Interface mutations in an antibody Fv modelled against a DUF4224 protein

The site on this target, a DUF4224 domain-containing protein from Betaproteobacteria, posed a mixed chemical problem. Its helices presented leucine and valine side chains among charged and polar neighbours, while an adjoining loop combined proline and tyrosine with arginine and glutamate. A binder had to cover nonpolar surface while accommodating groups that are costly to remove from water.

Target sequence: MFLTAEEVRQLTNRVQRRAQAVVLNSLGVEHKIRPDGSIIVLRAHVEHLLGAGTPAYRQEREYEIDRSIM

Starting Fv: VH: EVQLVESGGGLVKPGGSLRLSCAASGFSFTFDYMHWVRQAPGKGLEWVSSILVISGTTYYADSVKGRFTISRDNSGNSLFLQMNSLRVEDTAVYYCARSEHVVIDGGFYYILKNWGQGTLVTVSS VL: QSVLTQTPSASGTPGQRVTISCSGSRSNIGRYNVYWFQQFPGAAPQLLIYRNNERASGVPARFSGSKSDTSASLAISGLRSEDEAHYYCAAYDSSVGGYVFGGGTKVTVL

The predicted pose of the binder on its target:
């Protein structure tokens, strides 16, 4: 089963298909583009990809300031 | 408009069971984490449980492991907390909370953002 | 006892600056983003600050967050009577495997 168009918008936080594809590439999400320009993303791929990592808890680390420069 | 509405709270005796529900509207939580967070009367906030909705992966505070079960209904856009073997110290307002998935700087993040109004659970003899 | 340590109370007169501290550890604030929530009596918490220093939509610029090492701060400049509430810090904690919260700070406007 594929993600719906609405689910692709939710996953990518983008409205335009070109922008959606850029986000999918940067997140490492496999996808295909149909002849009509619509985007194909497998639901099982996203379930596995998101479920394999720790949650939002792999968030940005605080920037480390190199104190040895002082 | 994002709304989270909890229900199912009430009075129950120690050792009893209760099931809480949270109805989500104005958004689909498919890619979100959903949480239960509780607040004892006059006290602070305590995380209880989380679920990554799309995968069903669950997480629990040590204080509730083995007694509470978080779940969701994908078709109904609803979150649940089954609470068994209830204790007096489980008395609290239980909040449903949402971590919204967002894309920032080409990375995938979650922001603990939305809260329901809460439902009161009282465990007393 | 809360995992994150907050001062229990803080007060000021209208127009003053109030600072709330939140002390954690390497398993939480030292590795993960800090949140600040505002809670009025009888109401649910509301997000003020996320990602250490980002204001949520609609939050006035007089609220600011910061983080250093394993500690975080919330500052309220230009204190107003409507700022009287409880404030909670929060972060993910890898030892707990979930979120942890501070004990809350009651801000009183004199």
């Amino acid at each position: 089963m594929f993600l719906t168009a609405e689910e692709v918008r939710q996953l990518t936080n983008r409205v335009q298909r070109r922008a959606q594809a850029v986000v999918l590439n940067s997140l490492g999400v496999e996808h295909k583009i149909r002849p009509d320009g619509s985007i194909i993303v497998l639901r099982a791929h996203v379930e596995h990809l998101l479920g394999a990592g720790t949650p939002a808890y792999r968030q940005e680390r605080e920037y480390e300031i190199d104190r040895s420069i002082m | 408009e994002v709304q989270l509405v909890e229900s199912g709270g009430g009075l129950v005796k120690p050792g009893g069971s209760l099931r809480l529900s949270c109805a989500a509207s104005g958004f689909s939580f498919t890619f979100d984490y959903m949480h239960w967070v509780r607040q004892a009367p006059g006290k602070g906030l305590e995380w209880v449980s989380s679920i990554l909705v799309i995968s069903g992966t669950t997480y629990y505070a040590d204080s509730v492991k083995g007694r509470f079960t978080i779940s969701r209904d994908n078709s109904g856009n609803s979150l649940f907390l089954q609470m068994n073997s209830l204790r007096v110290e489980d008395t609290a307002v239980y909040y449903c909370a949402r971590s919204e998935h967002v894309v920032i700087d080409g990375g995938f993040y979650y922001i603990l953002k939305n809260w329901g109004q809460g439902t009161l659970v009282t465990v007393s003899s | 006892q809360s995992v994150l340590t907050q001062t229990p109370s803080a007060s000021g007169t209208p127009g003053q600056r109030v600072t709330i501290s939140c002390s954690g550890s390497r398993s939480n604030i030292g590795r993960y983003n800090v949140y600040w929530f505002q809670q009025f009596p009888g109401a649910a918490p509301q997000l003020l600050i996320y990602r250490n220093n980002e204001r949520a939509s609609g939050v006035p610029a007089r609220f600011s967050g910061s983080k250093s090492d394993t500690s975080a701060s919330l500052a309220i400049s230009g204190l107003r009577s409507e700022d009287e509430a409880h404030y909670y810090c929060a972060a993910y904690d890898s030892s707990v495997g979930g979120y942890v919260f501070g004990g809350g700070t009651k801000v009183t406007v004199l």

All structures and binding outcomes described here came from computation, and none from experiment. Numbering is sequential along each chain; binder residues are marked VH or VL, and unmarked residues belong to the target. A script chose the mutations and applied them to the current lead, initially the starting Fv.

(1) VL Arg31Trp replaced a CDR-L1 arginine that lay near the similarly charged target Arg61. The variant was about level with the current lead by the score and was not kept. The tryptophan rested against Glu64 and Ile65, but exchanging a possible repulsion for these contacts brought no evident benefit.

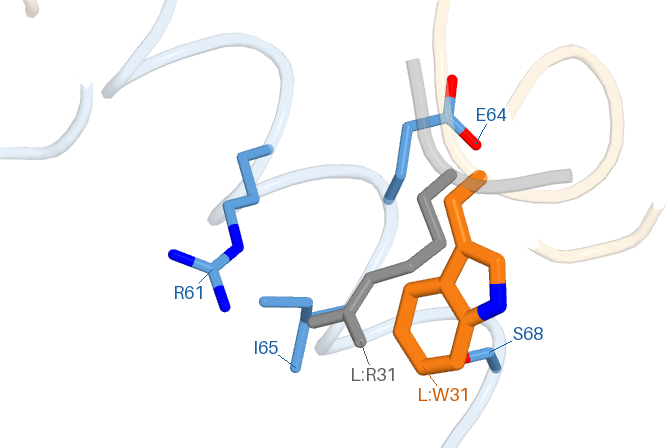
VL Arg31Trp is shown with target Arg61, Glu64 and Ile65, with the old side chain gray, the new one orange and target residues blue. These views use one predicted model apiece and draw its polar contacts as dashes; the discussion ignores those that don't recur across predictions.

(2) VH Ser55Ile, VH Gly107Arg, VH Tyr109His and VL Tyr35Ser were introduced together. VH Ser55 had grazed target Glu47 and Gly51, VH Gly107 had brushed Leu27, and VH Tyr109 had leaned on Glu60, while VL Tyr35 had no consistent partner. The set was computed to be unfavorable and was dropped. The complex could not be modelled reliably, so contacts offered no explanation.

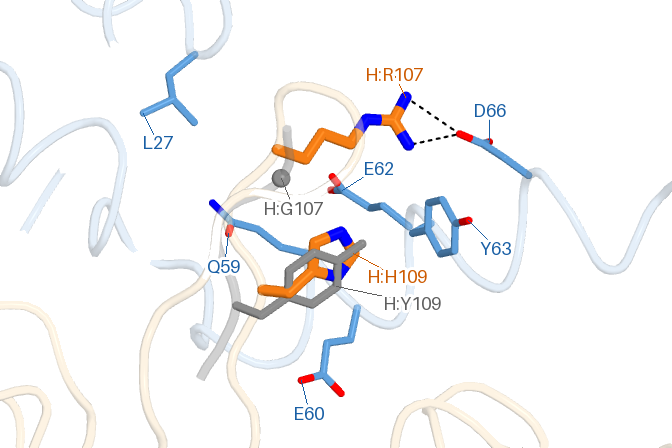
VH Gly107Arg and VH Tyr109His are shown with target Leu27, Gln59 and Glu60.

(3) This variant combined VH Leu52Thr and VH Ser55Phe in CDR-H2 with VL Tyr32Pro and VL Asn52Ser. VH Leu52 had covered target Leu50 and VH Ser55 had skimmed Glu47 and Gly51; neither VL residue made lasting contact. Far inferior by the score, the variant was discarded. Its placement on the target was uncertain. Reduced nonpolar cover of Leu50 or a proline-distorted CDR-L1 could have contributed, but neither was isolated.

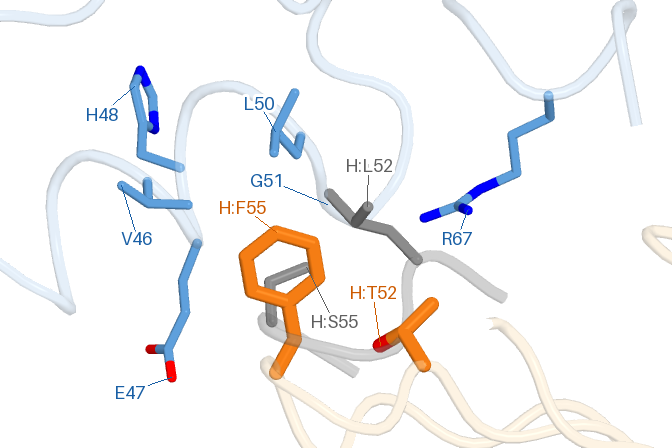
VH Ser55Phe and VH Leu52Thr appear with target Glu47, Leu50 and Gly51.

(4) VH Ser28Asn, VH Leu52Ile and VH Ile54Val accompanied VL Arg31Tyr. VH Ser28 had lightly touched target Gln10, VH Leu52 had met Leu50, VH Ile54 had lain across Val46, Glu47 and Leu50, and VL Arg31 had neighboured Arg61. The combination was computed to be unfavorable, and the current lead stood. No dependable binding geometry emerged. The CDR-H2 mutations preserved hydrophobicity, so shape may have mattered there, although the other mutations could equally have been responsible.

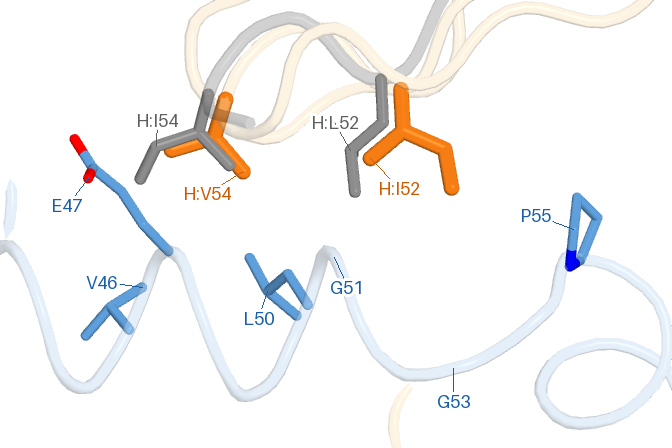
VH Ile54Val and VH Leu52Ile are drawn with target Val46, Glu47 and Leu50.

(5) VH His101Tyr changed a CDR-H3 histidine that sat against target Leu11 and hydrogen-bonded to its backbone. The mutation was computed to be strongly favorable, and this variant became the current lead. Tyrosine preserved both interactions and also reached Leu50, suggesting that its larger ring bridged the leucines while its hydroxyl satisfied the backbone. The Fv repositioned: VH Tyr33 gained a hydrogen bond to the Leu50 backbone, VH Thr30 met Glu7 and VH Ser55 met Glu47. In exchange, VH Val103 lost Asn13 and Val23, and VH Phe108 left Leu11.

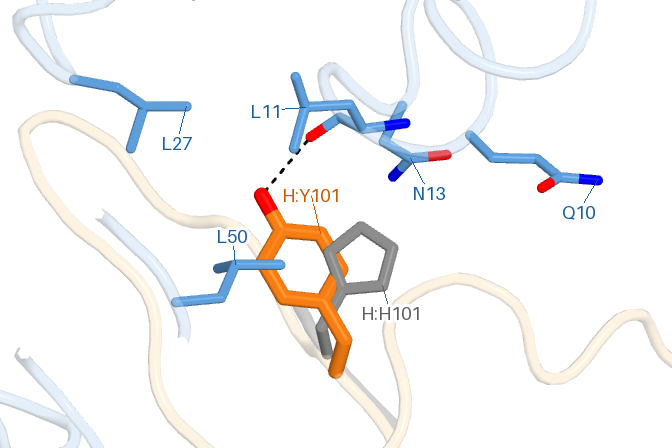
VH His101Tyr is shown with target Leu11, Asn13 and Leu50.

(6) VH Thr30Ile, VH Asp105Pro, VH Tyr110Phe and VL Asn33Asp were made together. VH Thr30 had contacted target Glu7, VH Asp105 had brushed Ser26, and VH Tyr110 had grazed Leu50 and Thr54; VL Asn33 lacked a steady partner. The variant was superior by the score and was carried forward whole. In an adjusted orientation, VH Phe110 settled against Leu50, VH Ile30 made only glancing contacts, and VH Pro105 and VL Asp33 made none consistently. The VH Ser28 backbone gained a hydrogen bond to Gln10, while VH Tyr33 lost its bond to Leu50. Removing a hydroxyl near leucine plausibly helped, but credit could not be assigned.

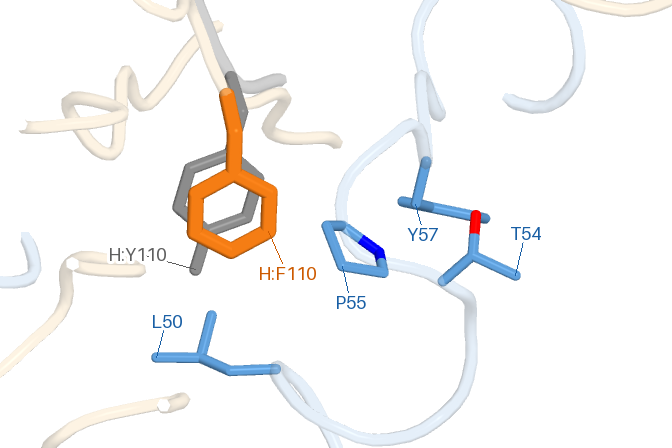
VH Tyr110Phe appears with target Leu50, Thr54 and Pro55.

(7) VH Ile54Ala was paired with VH Phe108Pro. The isoleucine had rested on target Arg43, Val46 and Glu47; the phenylalanine had engaged Leu49, Leu50 and Tyr57 and shared a main-chain hydrogen bond with Gln59. Computed to be strongly unfavorable, the pair was rejected. The Fv moved, leaving VH Ala54 just within reach of Glu47, while VH Pro108 met Leu27, Leu49 and Leu50. Alanine covers little surface and proline has no backbone NH to donate, so both lost packing and the missing Gln59 bond were plausible costs.

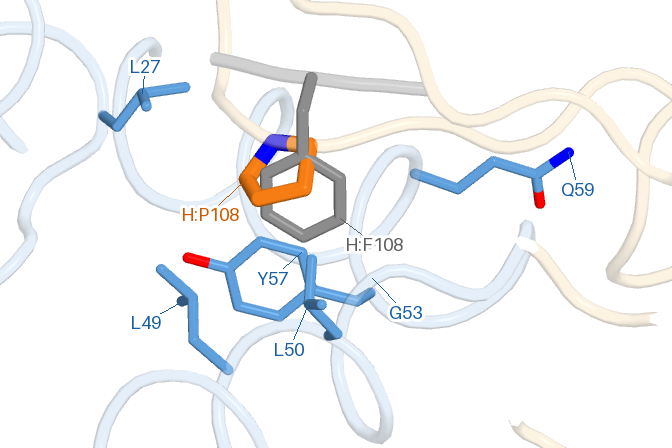
VH Phe108Pro is drawn with target Leu27, Leu49, Leu50, Tyr57 and Gln59.

(8) VH Phe31Arg replaced a CDR-H1 ring surrounded by target Leu3, Glu7, Gln10, Leu11, Val46 and Leu50. The result was far inferior by the score, and phenylalanine was retained. No trustworthy model of the complex was obtained. The likely difficulty was placing a charged guanidinium in a mostly nonpolar patch, even with Glu7 nearby.

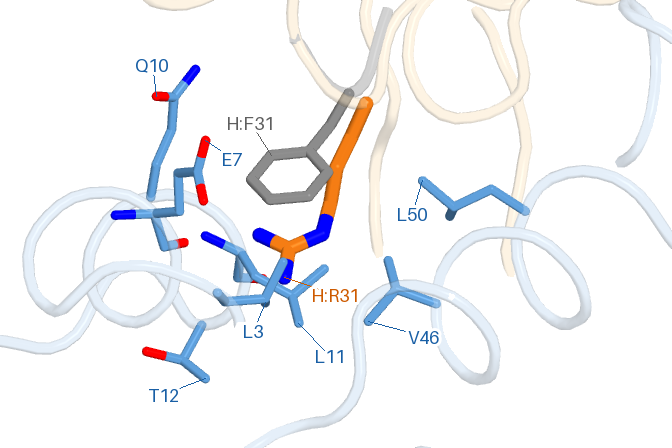
VH Phe31Arg is overlaid on the current lead's pose with target Leu3, Glu7, Leu11, Val46 and Leu50.

(9) VH Tyr101Phe removed the hydroxyl from the residue that spanned target Leu11 and Leu50 and bonded to the Leu11 backbone. This was computed to be unfavorable and was not adopted. Phenylalanine still touched both leucines, but the hydrogen bond disappeared, as did the contact of VH Ile54 with Arg43. The hydroxyl therefore appeared to contribute beyond the packing of the ring.

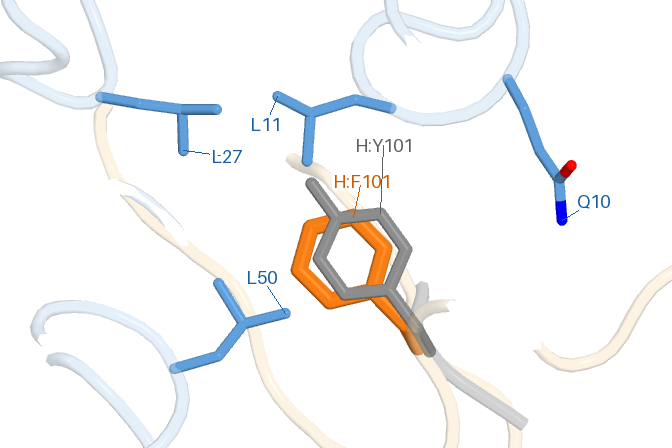
VH Tyr101Phe is shown with target Gln10, Leu11 and Leu50.

(10) VH Ser55Lys and VH Glu100Gln altered a CDR-H2 serine lying against target Glu47 and a CDR-H3 glutamate without persistent target contact. The pair was computed to be favorable and gave the new current lead. VH Lys55 still lay against Glu47, with no salt bridge evident, and VH Gln100 remained unengaged, so these contacts did not explain the gain. Both mutations made the Fv more positive, which may have suited the site's acidic residues.

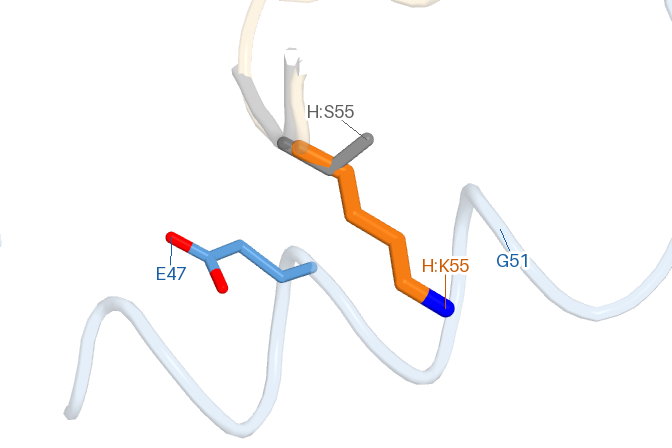
VH Ser55Lys appears with target Glu47 and Gly51.

(11) VH Gly106Tyr and VH Phe108Tyr were combined with the reversions VH Lys55Ser and VL Asp33Asn. VH Gly106 had skimmed target Ser26 and Gln59, VH Phe108 had engaged Leu49, Leu50, Tyr57 and Gln59, and VH Lys55 had met Glu47. In the current lead, VL Asp33 now formed a salt bridge with Arg58. The variant proved far inferior by the score and was set aside. In the rearranged complex, VH Tyr108 contacted Leu27, Leu49, Leu50 and Arg58 and bonded to the Leu49 backbone, but lost Tyr57 and Gln59. VH Ser55 stayed on Glu47, while VH Tyr106 and VL Asn33 only brushed Ser26 and Glu60, respectively. Losing the salt bridge and the Gln59 bond may have loosened the modelled hold on the target loop.

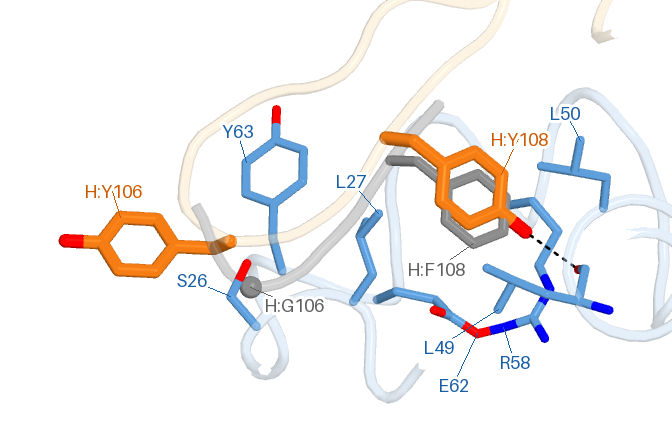
VH Phe108Tyr and VH Gly106Tyr are drawn with target Ser26, Leu27, Leu49, Leu50 and Arg58.

(12) VH Ser28Thr and VH Tyr101Leu changed the serine whose backbone bonded to target Gln10 and the tyrosine spanning Leu11 and Leu50. Together they were computed to be strongly unfavorable, and neither was kept. VH Thr28 still formed a hydrogen bond with Gln10, whereas VH Leu101 retained only Leu50. Elsewhere, VH Gly106 gained a bond to Ser26, VH Ile54 lost one to Arg43, and VH Val103 left Thr12. Losing both packing and hydrogen bonding at Leu11 seemed the likeliest cause, consistent with variant 9, although it was not isolated here.

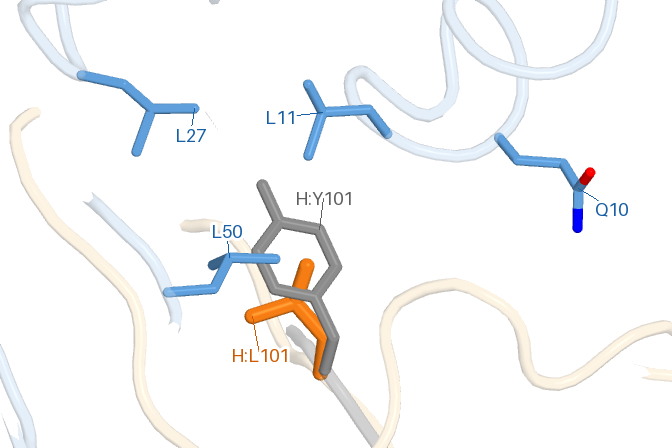
VH Tyr101Leu is shown with target Leu11, Leu27 and Leu50.

(13) VH Gly106Ala added a methyl group where CDR-H3 had lightly touched target Ser26 and Gln59. The mutation was computed to be roughly neutral, and glycine stayed. Alanine contacted Glu60, Arg61 and Tyr63 and shared a main-chain hydrogen bond with Arg61, while other VH residues gained contacts with Ser26, Pro55 and Gln59. The cost of ordering a flexible target segment perhaps offset these additions.

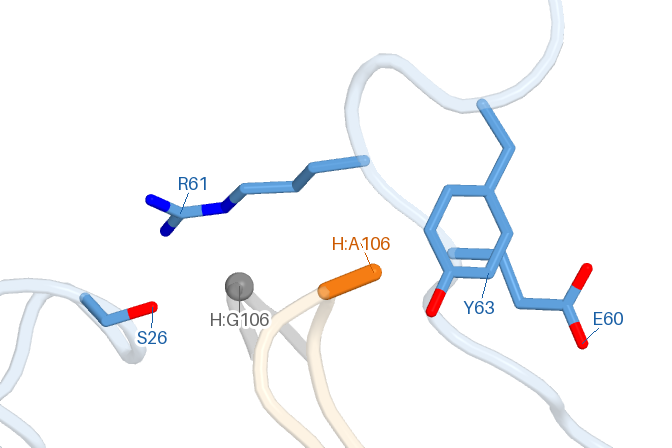
VH Gly106Ala appears with target Ser26, Glu60, Arg61 and Tyr63.

(14) VH Ile54Phe was tested with VL Asp33Asn. The isoleucine had contacted target Arg43, Val46 and Glu47, with its backbone bonded to Arg43, and the aspartate had paired with Arg58. Inferior by the score, the variant did not replace the current lead. VH Phe54 additionally reached Leu3 and Leu50 but lacked the backbone bond, and VL Asn33 turned to Glu60, bonding to its backbone. As the Fv shifted, contacts formed with Ser26, Tyr57 and Tyr63, but VH Phe31 lost Leu3 and VH Tyr33 lost Thr54 and Pro55. Displacement by the larger ring, the missing salt bridge, or both could have been responsible.

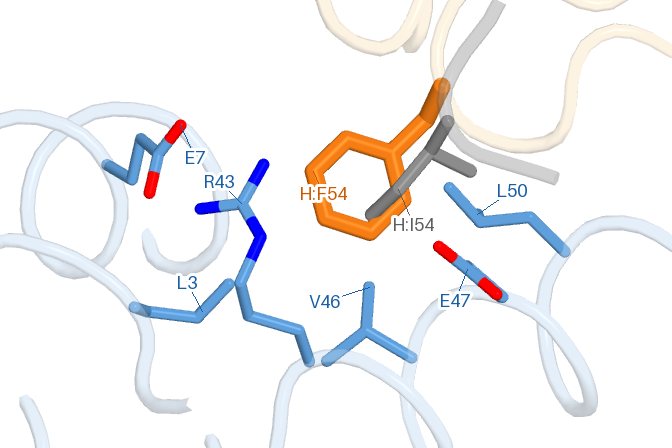
VH Ile54Phe is drawn with target Leu3, Arg43, Val46, Glu47 and Leu50.

(15) VL Asp33Tyr and VL Asn53Tyr replaced the partner of target Arg58 and a CDR-L2 asparagine with no regular contact. The pair was computed to be unfavorable and was not retained. In an altered orientation, VL Tyr33 lay along Glu60, Arg61 and Glu62, with a main-chain bond to Glu60, while VL Tyr53 grazed Arg67. VH Gly106 gained a bond to Ser26, but VH Ile54 lost its bond to Arg43, VH Tyr109 left Arg58 and VH Phe110 left Pro55. The new contacts apparently did not compensate for those surrendered around Arg58.

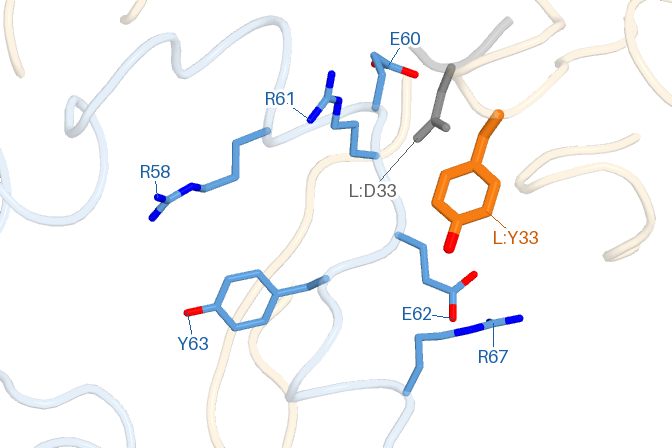
VL Asp33Tyr is shown with target Arg58, Glu60, Arg61 and Glu62.

The best design overall was variant 10, which was far superior to the starting Fv by the score and had a confidently predicted interface. It carried VH Thr30Ile, VH Ser55Lys, VH Glu100Gln, VH His101Tyr, VH Asp105Pro, VH Tyr110Phe and VL Asn33Asp.

Final Fv: VH: EVQLVESGGGLVKPGGSLRLSCAASGFSFIFDYMHWVRQAPGKGLEWVSSILVIKGTTYYADSVKGRFTISRDNSGNSLFLQMNSLRVEDTAVYYCARSQYVVIPGGFYFILKNWGQGTLVTVSS VL: QSVLTQTPSASGTPGQRVTISCSGSRSNIGRYDVYWFQQFPGAAPQLLIYRNNERASGVPARFSGSKSDTSASLAISGLRSEDEAHYYCAAYDSSVGGYVFGGGTKVTVL

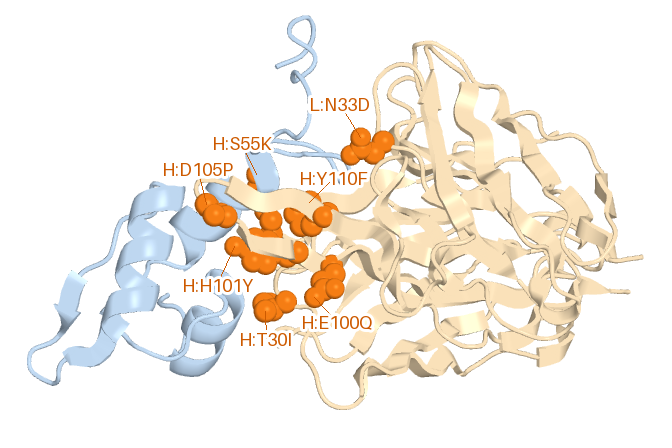
The final complex is shown with the target pale blue, the binder pale orange and side chains that differ from the start as orange spheres.

The predictions favored nonpolar cover of the target helices around Leu11, Val46 and Leu50, secured by well-placed hydrogen bonds. Single mutations gave the clearest evidence: VH position 31 preferred phenylalanine to arginine, and VH position 101 preferred tyrosine, the only residue tried there that both reached Leu50 and bonded to the Leu11 backbone. Combined mutations more tentatively supported aliphatic VH Leu52 and VH Ile54, aromatic VH Phe108 between helix and loop, acidic VL Asp33 opposite Arg58, and VH Lys55 together with VH Gln100. The predictions argued against putting charge into the nonpolar patch, shrinking its covering side chains or giving up the Arg58 salt bridge, and they showed no reward for extra contacts from target Glu60 onward.